# A minibinder against a Saccharibacillus thioredoxin family protein

The binder covers a surface made mostly of loops, bordered by helical residues, on a thioredoxin family protein from Saccharibacillus. Phenylalanines, prolines and aliphatic side chains offer nonpolar packing there, while polar side chains and exposed backbone offer hydrogen bonds. The 69-residue starting binder meets this surface mainly through its first helix and two strands.

Target sequence: MRPPQHVRNSVRGQAGTCHLASRFHAGRRPQTRRGGAIAVVRESTERELLGWIEAGERRIIVFGHTPFCGTCRVARRMLEVVEQMNPEIDIYALDLNFAPEFIQKYRVRSTPSLSVFEPGTRGEPRTAYAMQSVPYLLDFIG

Starting binder: MKKFEELYKKKYGLEKLKEMLEYYEKLPKYNGTAVFVNGGNNFIRNISLSTLRKMYKELKKEVEYLEKQ

Predicted structure:
């Protein structure tokens, strides 16, 4: 079983010599998820996320968004607060214009969306579309 | 300054449409279909590549017009 790896911001924090996770990152591994207030809600690719979800070894939280979505900006700021307040929560942003497989497989209907994949759930997420508040999002994430 | 702000937004949208066209035109399993999410209504829709190309061409004309004003 291959463990996930943490990536670092190019600044301090966890050393930049973190070993890359060999079992899921078909391209770049995110390095700054835990870099404090700087690298929250990091943009990711469909390929990366599908690989991590299929591996099913850790919780994966996906924020679906597009540049054409005005409410996505507000939702993103709420999720940034969530991640800053809760270091154990890692949220990945996915531009849905480049995620047709993710959309079809997980039945994403609109933006903004927040999909939570628990480890071992066979890739079936819980998805919220109403980004009402930080407390709501914390409760939804669980 | 309204014209400058409008031009910036349209140029950004134009670059995104170009990226989408390049992405979907290279995908063998998406026979002329692209995913498009309209920020105004937030619903995800499947549109054809020909529609996406038309949207690109129309937005490009708008950007060119604004750049000449």
């Amino acid at each position: 079983m291959r463990p996930p790896q943490h990536v670092r911001n190019s600044v301090r924090g966890q050393a930049g010599t973190c070993h890359l996770a060999s079992r899921f990152h078909a391209g770049r591994r995110p390095q700054t998820r835990r870099g404090g207030a700087i690298a929250v809600v990091r943009e990711s690719t469909e390929r990366e996320l599908l690989g991590w979800i299929e591996a099913g070894e850790r919780r994966i939280i996906v924020f679906g968004h597009t540049p054409f979505c005005g409410t996505c900006r507000v939702a993103r700021r709420m999720l940034e607060v969530v991640e800053q307040m809760n270091p154990e929560i890692d949220i990945y942003a996915l531009d849905l214009n480049f995620a047709p497989e993710f959309i079809q497989k997980y039945r994403v209907r609109s933006t903004p969306s927040l999909s939570v994949f628990e480890p071992g759930t066979r890739g079936e997420p819980r998805t919220a579309y109403a980004m009402q508040s930080v407390p709501y999002l914390l409760d939804f994430i669980g | 300054m309204k014209k400058f702000e409008e031009l910036y937004k349209k140029k950004y949208g134009l670059e995104k449409l170009k990226e989408m066209l390049e992405y979907y035109e290279k995908l063998p399993k998406y026979n002329g279909t692209a995913v498009f999410v309209n920020g105004g209504n937030n619903f995800i829709r499947n549109i054809s590549l020909s529609t996406l190309r038309k949207m690109y061409k129309e937005l490009k004309k708008e950007v060119e017009y604004l750049e000449k004003q």

All structures and binding effects described here are computed predictions, not measurements. Each variant is built from and compared with the reference, meaning the best design so far.

## 1. Y23F and Y30L

For this binder, Y23F with Y30L is predicted to be binding-neutral. Helix position 23 still lies against target F98 and P100 without its hydroxyl, and leucine at loop position 30 still reaches target P100. Both contacts appear mainly nonpolar. The starting design remains the reference.

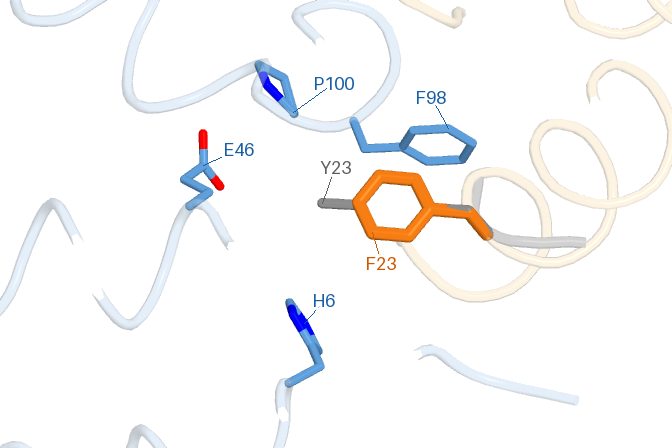
Y23F near target F98 and P100, with the old side chain gray, the new one orange and target residues blue. The close-ups each come from a single predicted structure, whose polar contacts are dashed; the text follows the consensus of the predictions, so the two can differ.

## 2. V37Y and N42S

Think of V37Y with N42S as a predicted downgrade to binding. In the reference, V37 on the first strand sits against target T66, L96 and T111, while N42 on the second hydrogen-bonds to target T71 and pairs backbones with T111. The variant cannot be placed reliably. Tyrosine may be too bulky or serine too short, but their effects are not separated.

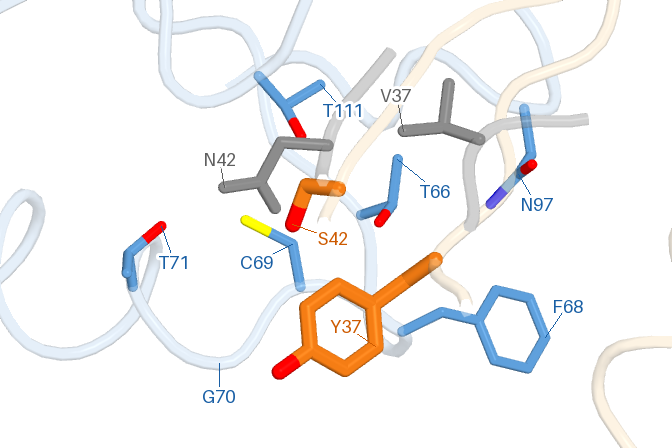
V37Y and N42S overlaid on the reference pose, near target T66, T71 and T111.

## 3. N42L

With N42L, the binder's predicted affinity falls sharply. No dependable binding position emerges. Leucine is about the size of asparagine but cannot make a side-chain hydrogen bond to target T71, which suggests that polarity matters here.

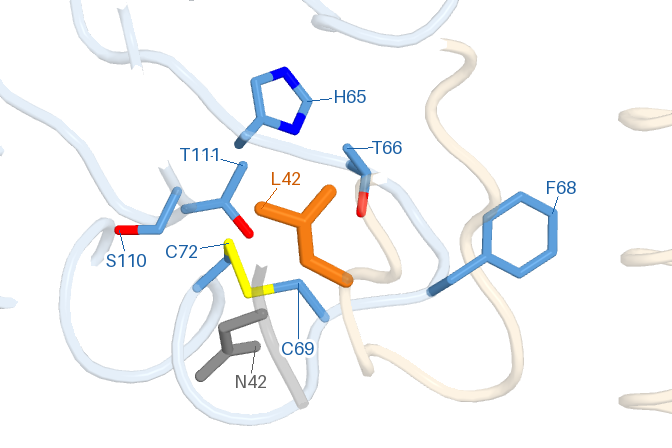
N42L overlaid on the reference pose, near target C69, S110 and T111.

## 4. V37F and I44A

The modelled interface after V37F and I44A is plausibly less stable. Its geometry is uncertain. Phenylalanine may crowd the space valine occupies beside target T66 and L96, while alanine may give up isoleucine's packing against target I103, V108, R109 and S110.

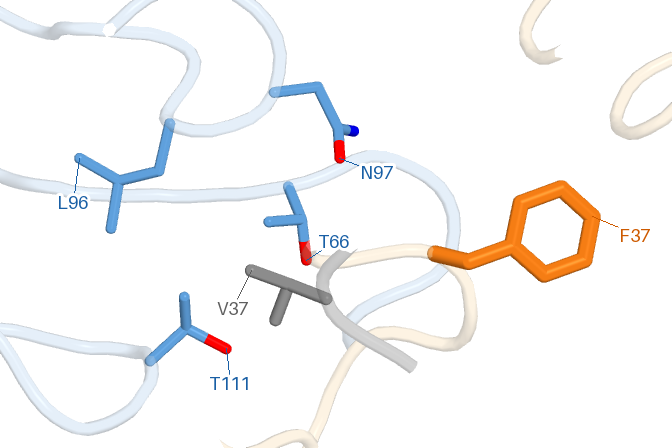
V37F beside target T66, L96, N97 and T111.

## 5. Y23S

The Y23S variant is predicted to bind the target much worse. Its placement is unresolved, but serine lacks the ring that covers target F98 and P100. Since phenylalanine is tolerated in variant 1, the ring seems more important than the hydroxyl.

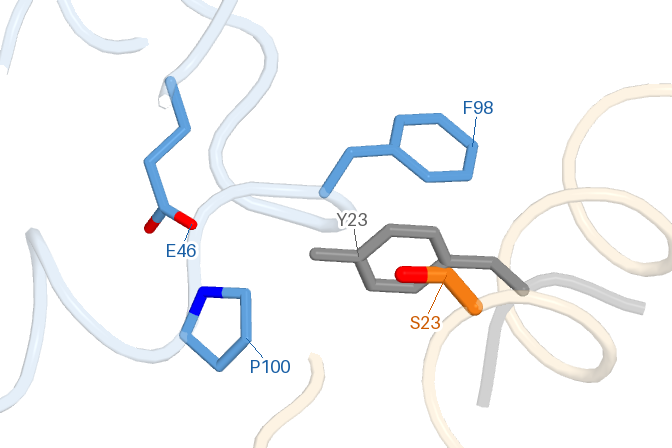
Y23S beside target E46, F98 and P100.

## 6. I44A

On its own, I44A is predicted to hinder binding. The model settles on no clear arrangement, but a methyl group probably cannot fill isoleucine's place against target I103 and V108. This substitution could account for the loss in variant 4, leaving the effect of V37F unknown.

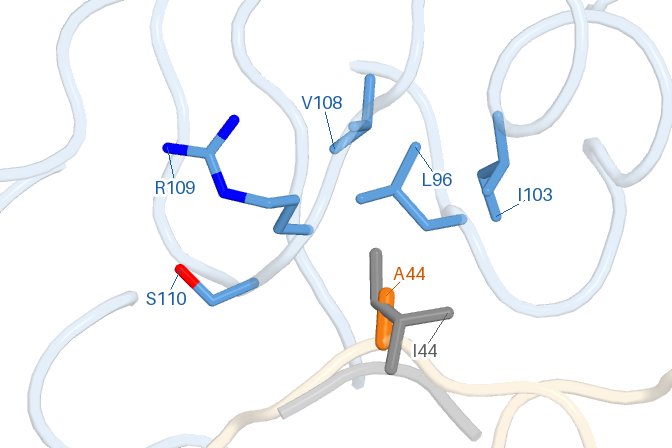
I44A beside target I103, V108, R109 and S110.

## 7. Y24T

Think of Y24T as a large downgrade to predicted binding. The binder's Y24 extends from the helix to hydrogen-bond with the backbone of target N97 and rest against P100. Threonine is probably too short to do the same, although the variant yields no trustworthy structure to confirm this.

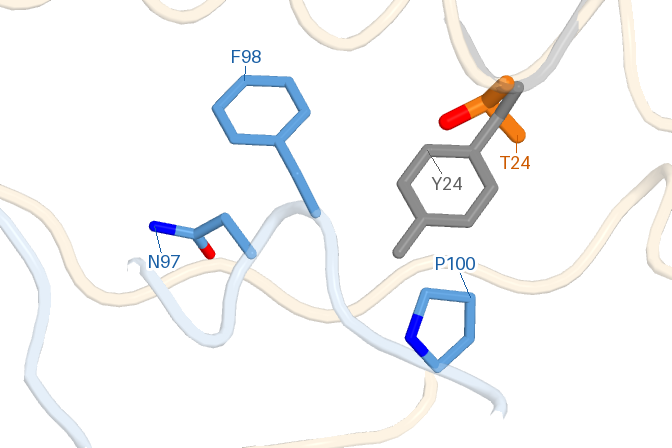
Y24T overlaid on the reference pose, near target N97, F98 and P100.

## 8. K16Y and V35P

K16Y and V35P modify the binder together, and its predicted affinity rises sharply. Lysine at helix position 16 touches target P67 and F68. Tyrosine keeps those contacts, extends to target D95, N97 and F98, and hydrogen-bonds to D95 and N97. Proline at strand position 35 retains valine's contacts with target P100 and I103.

The binder also shifts, and its N42 gains a hydrogen bond to the target T111 backbone. A ring tipped with a hydroxyl seems well suited to the mixed aromatic and polar patch facing position 16, but proline may contribute too. This variant becomes the reference.

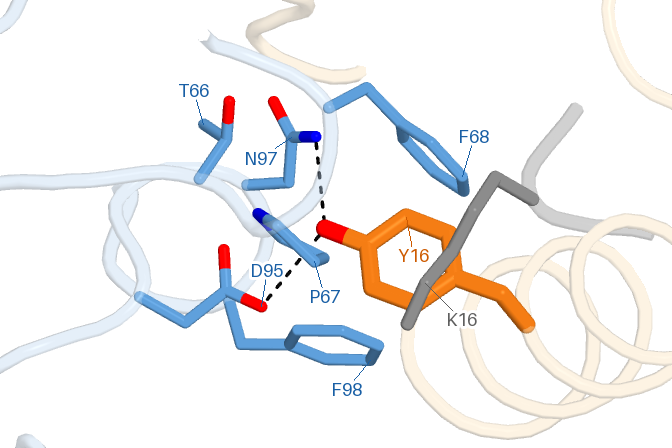
K16Y beside target P67, F68, D95, N97 and F98.

## 9. K9E

After K9E, the modelled interface is plausibly as stable as before. The binder moves, but neither side chain at this helix position keeps contact with the target, which may explain why reversing the charge matters little. K9E is not retained.

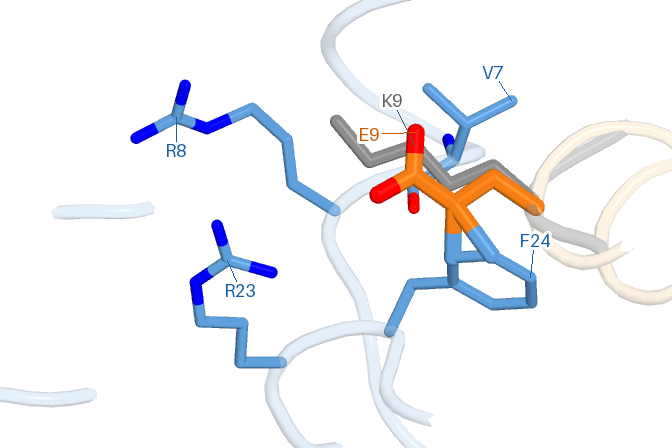
K9E near target V7, R8, R23 and F24, with the reference overlaid on the new pose.

## 10. Y16K and Y23H

The variant with Y16K and Y23H is expected to bind worse. Lysine keeps only target P67, losing tyrosine's hydrogen bonds, and histidine holds target F98 but loses P100. As the binder shifts, its V37 loses a backbone hydrogen bond to target N97. New contacts from binder L17 to target F68 and binder I44 to target T111 apparently do not compensate. Either substitution could be responsible.

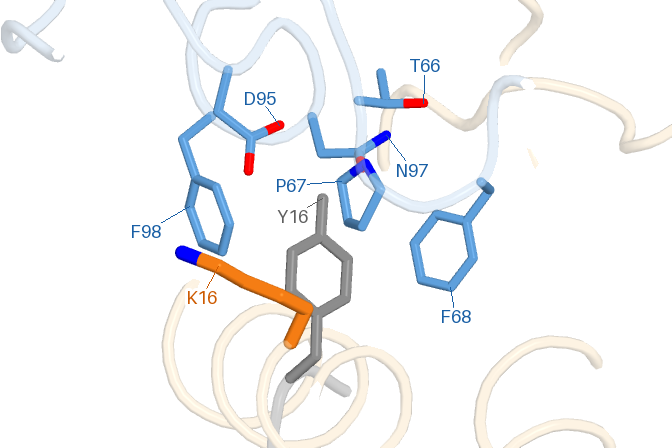
Y16K beside target P67, F68, D95 and N97.

## 11. Y16W

For this binder, Y16W is predicted to hinder binding severely. Tryptophan still meets target P67, F68, N97 and F98 in a shifted pose, but contact with D95 and the hydrogen bonds to D95 and N97 disappear. Aromatic bulk alone therefore seems insufficient, and tyrosine's shape and hydroxyl likely matter.

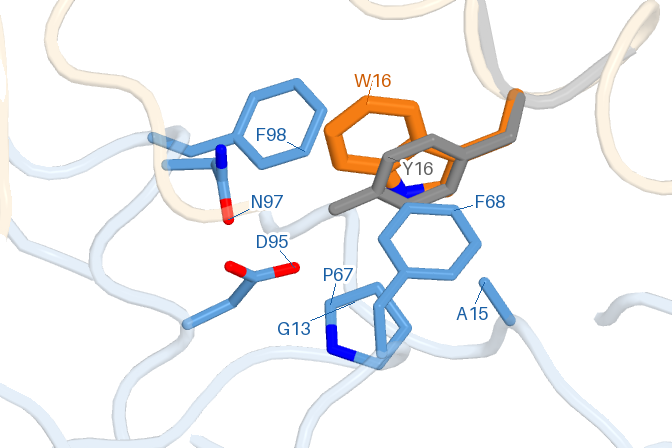
Y16W near target F68, D95, N97 and F98, with the reference overlaid on the new pose.

## 12. N42S and I44K

N42S with I44K amounts to a major predicted downgrade. Serine only grazes target S110 and lysine finds no lasting partner, so their hydrogen bonds to target T71, R109 and T111 are gone. The binder shifts, and its Y16 loses packing against target N97. A shorter side chain and a charge at a nonpolar site may together loosen the second strand.

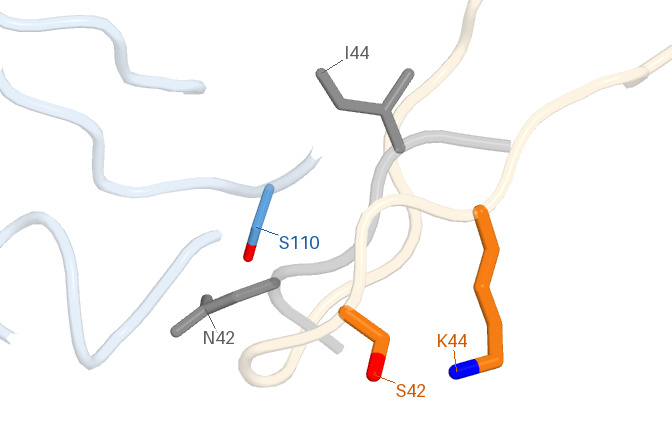
N42S and I44K near target S110, with the reference overlaid on the new pose.

## 13. E19V and I44E

When the binder carries E19V and I44E, its computed affinity falls steeply. Valine at helix position 19 preserves contact with target F98. Glutamate at 44 forms a salt bridge with target R109, but isoleucine's packing and backbone pairing are lost.

In the altered pose, binder F43 moves onto target L96, I103 and V108, while binder Y12, Y23 and N42 lose their respective links to target P67, P100 and T71. The salt bridge looks like a poor trade, though a cost from E19V cannot be excluded.

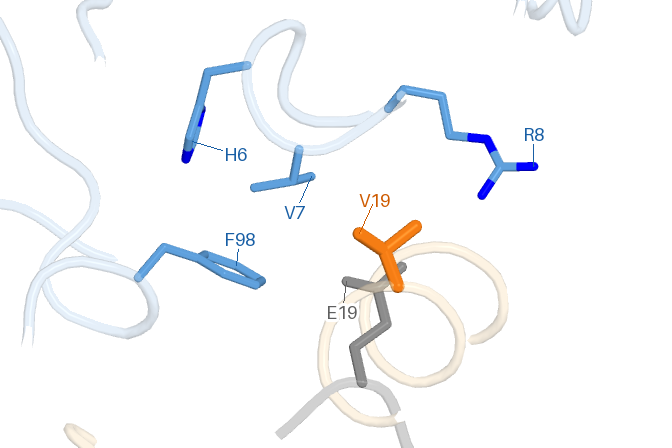
E19V beside target H6, V7, R8 and F98.

## 14. K9G and Y23E

The predicted interface after K9G and Y23E is plausibly less stable. The binder shifts, glycine just brushes target R8, and glutamate keeps target F98 but loses P100. This fits a preference for a phenyl ring at 23, although glycine may also weaken the helix.

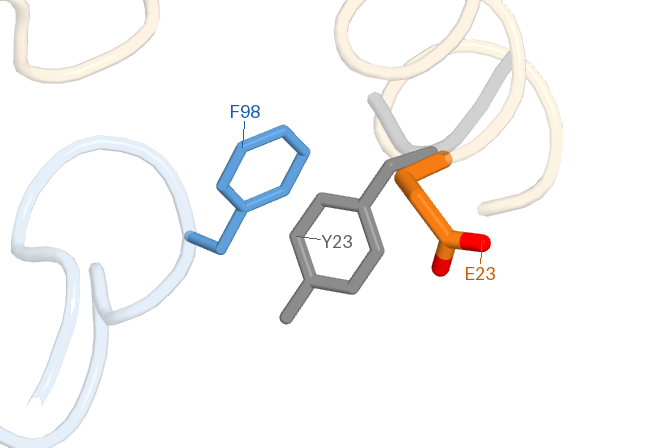
Y23E near target F98, with the reference overlaid on the new pose.

## 15. G39P

The G39P variant is predicted to bind better. This loop position only skims target F68 with either residue, so direct contact does not explain the gain. Nearby, binder V37 gains packing against target L96 and N97. Binder N42 picks up target C69 while losing its packing and extra hydrogen bond with T111, though their backbones stay paired. Proline may stiffen the loop between the strands. This variant becomes the reference.

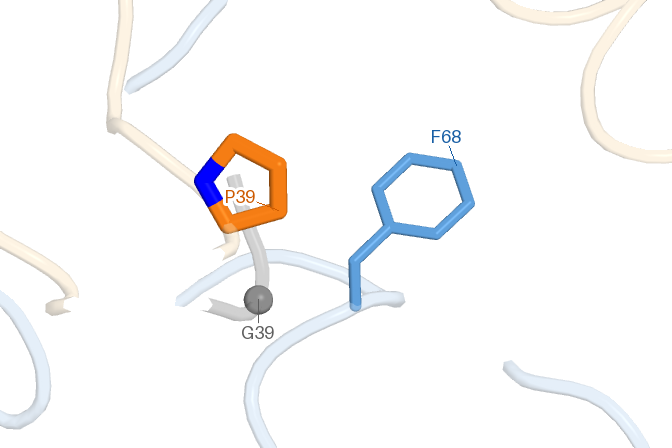
G39P near target F68, with the previous reference overlaid on the new pose.

## 16. N42Q

N42Q is expected to hinder binding. Glutamine keeps the hydrogen bonds to target T71 and T111 and adds packing and another bond at T111, but leaves C69. Binder P35 and P39 gain packing against target N97 and F68, whereas binder Y12, Y16 and Y24 lose it against target P67, F68 and N97, respectively. The longer side chain may fit at the helix's expense.

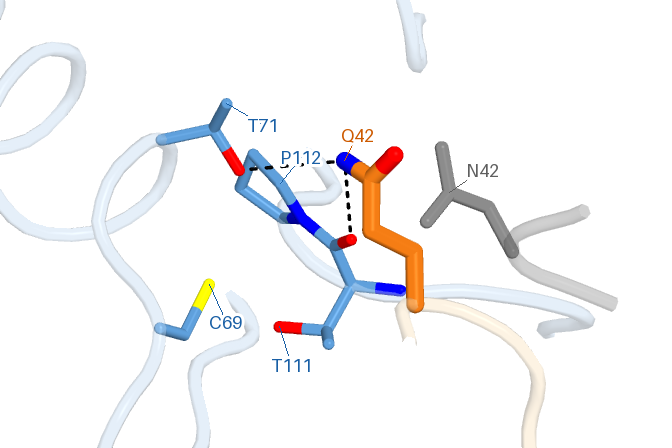
N42Q beside target C69, T71, T111 and P112.

## 17. Y8E

Think of Y8E as neutral for predicted binding. Neither residue at this helix position consistently reaches the target, and binder Y24 loses its packing against target N97 at no evident cost. The reference is unchanged.

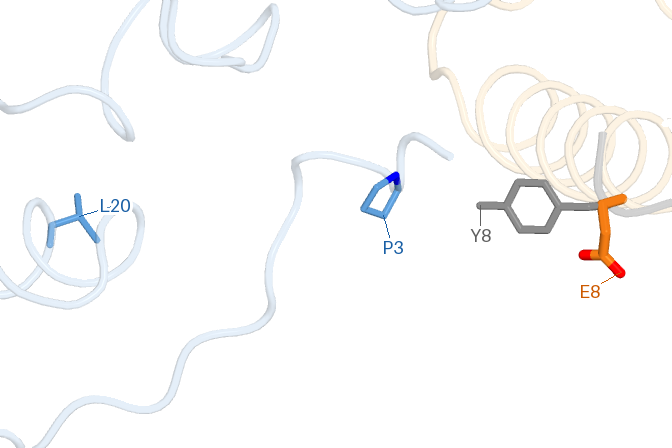
Y8E with target P3 and L20.

## What this target wants from a binder

The best design carries K16Y, V35P and G39P. It has a confidently modelled interface and is predicted to bind far better than the starting design.

Final binder: MKKFEELYKKKYGLEYLKEMLEYYEKLPKYNGTAPFVNPGNNFIRNISLSTLRKMYKELKKEVEYLEKQ

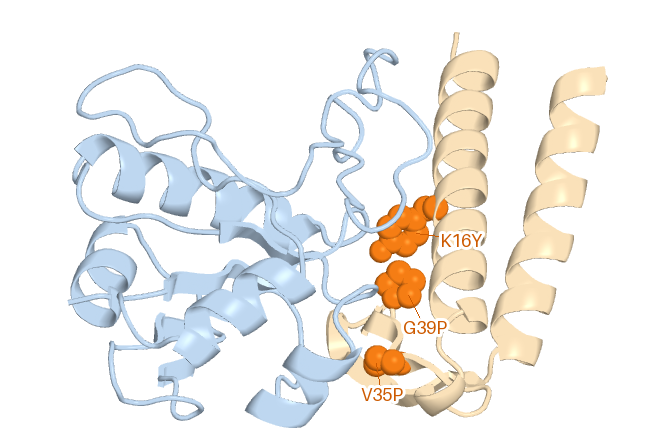
The final complex, with the target pale blue, the binder pale orange and the side chains from K16Y, V35P and G39P as orange spheres.

On the binder's helix, the predictions favor tyrosine at 16, where it combines packing with hydrogen bonds to target D95 and N97. They also favor tyrosine or phenylalanine at 23, over target F98 and P100, and tyrosine at 24, reaching the target N97 backbone.

On the strands, they favor asparagine at 42 beside target T71 and isoleucine at 44 against target I103 and V108, with backbones paired to target T111 and R109. Proline is preferred at loop position 39. Proline at 35 and valine at 37 fit the modelled interface, though neither position is tested alone.

The predictions argue against tryptophan at 16, small polar residues at 23 or 24, leucine or glutamine at 42, and alanine at 44. Charged residues at 44 also look unfavorable, on evidence from paired substitutions only.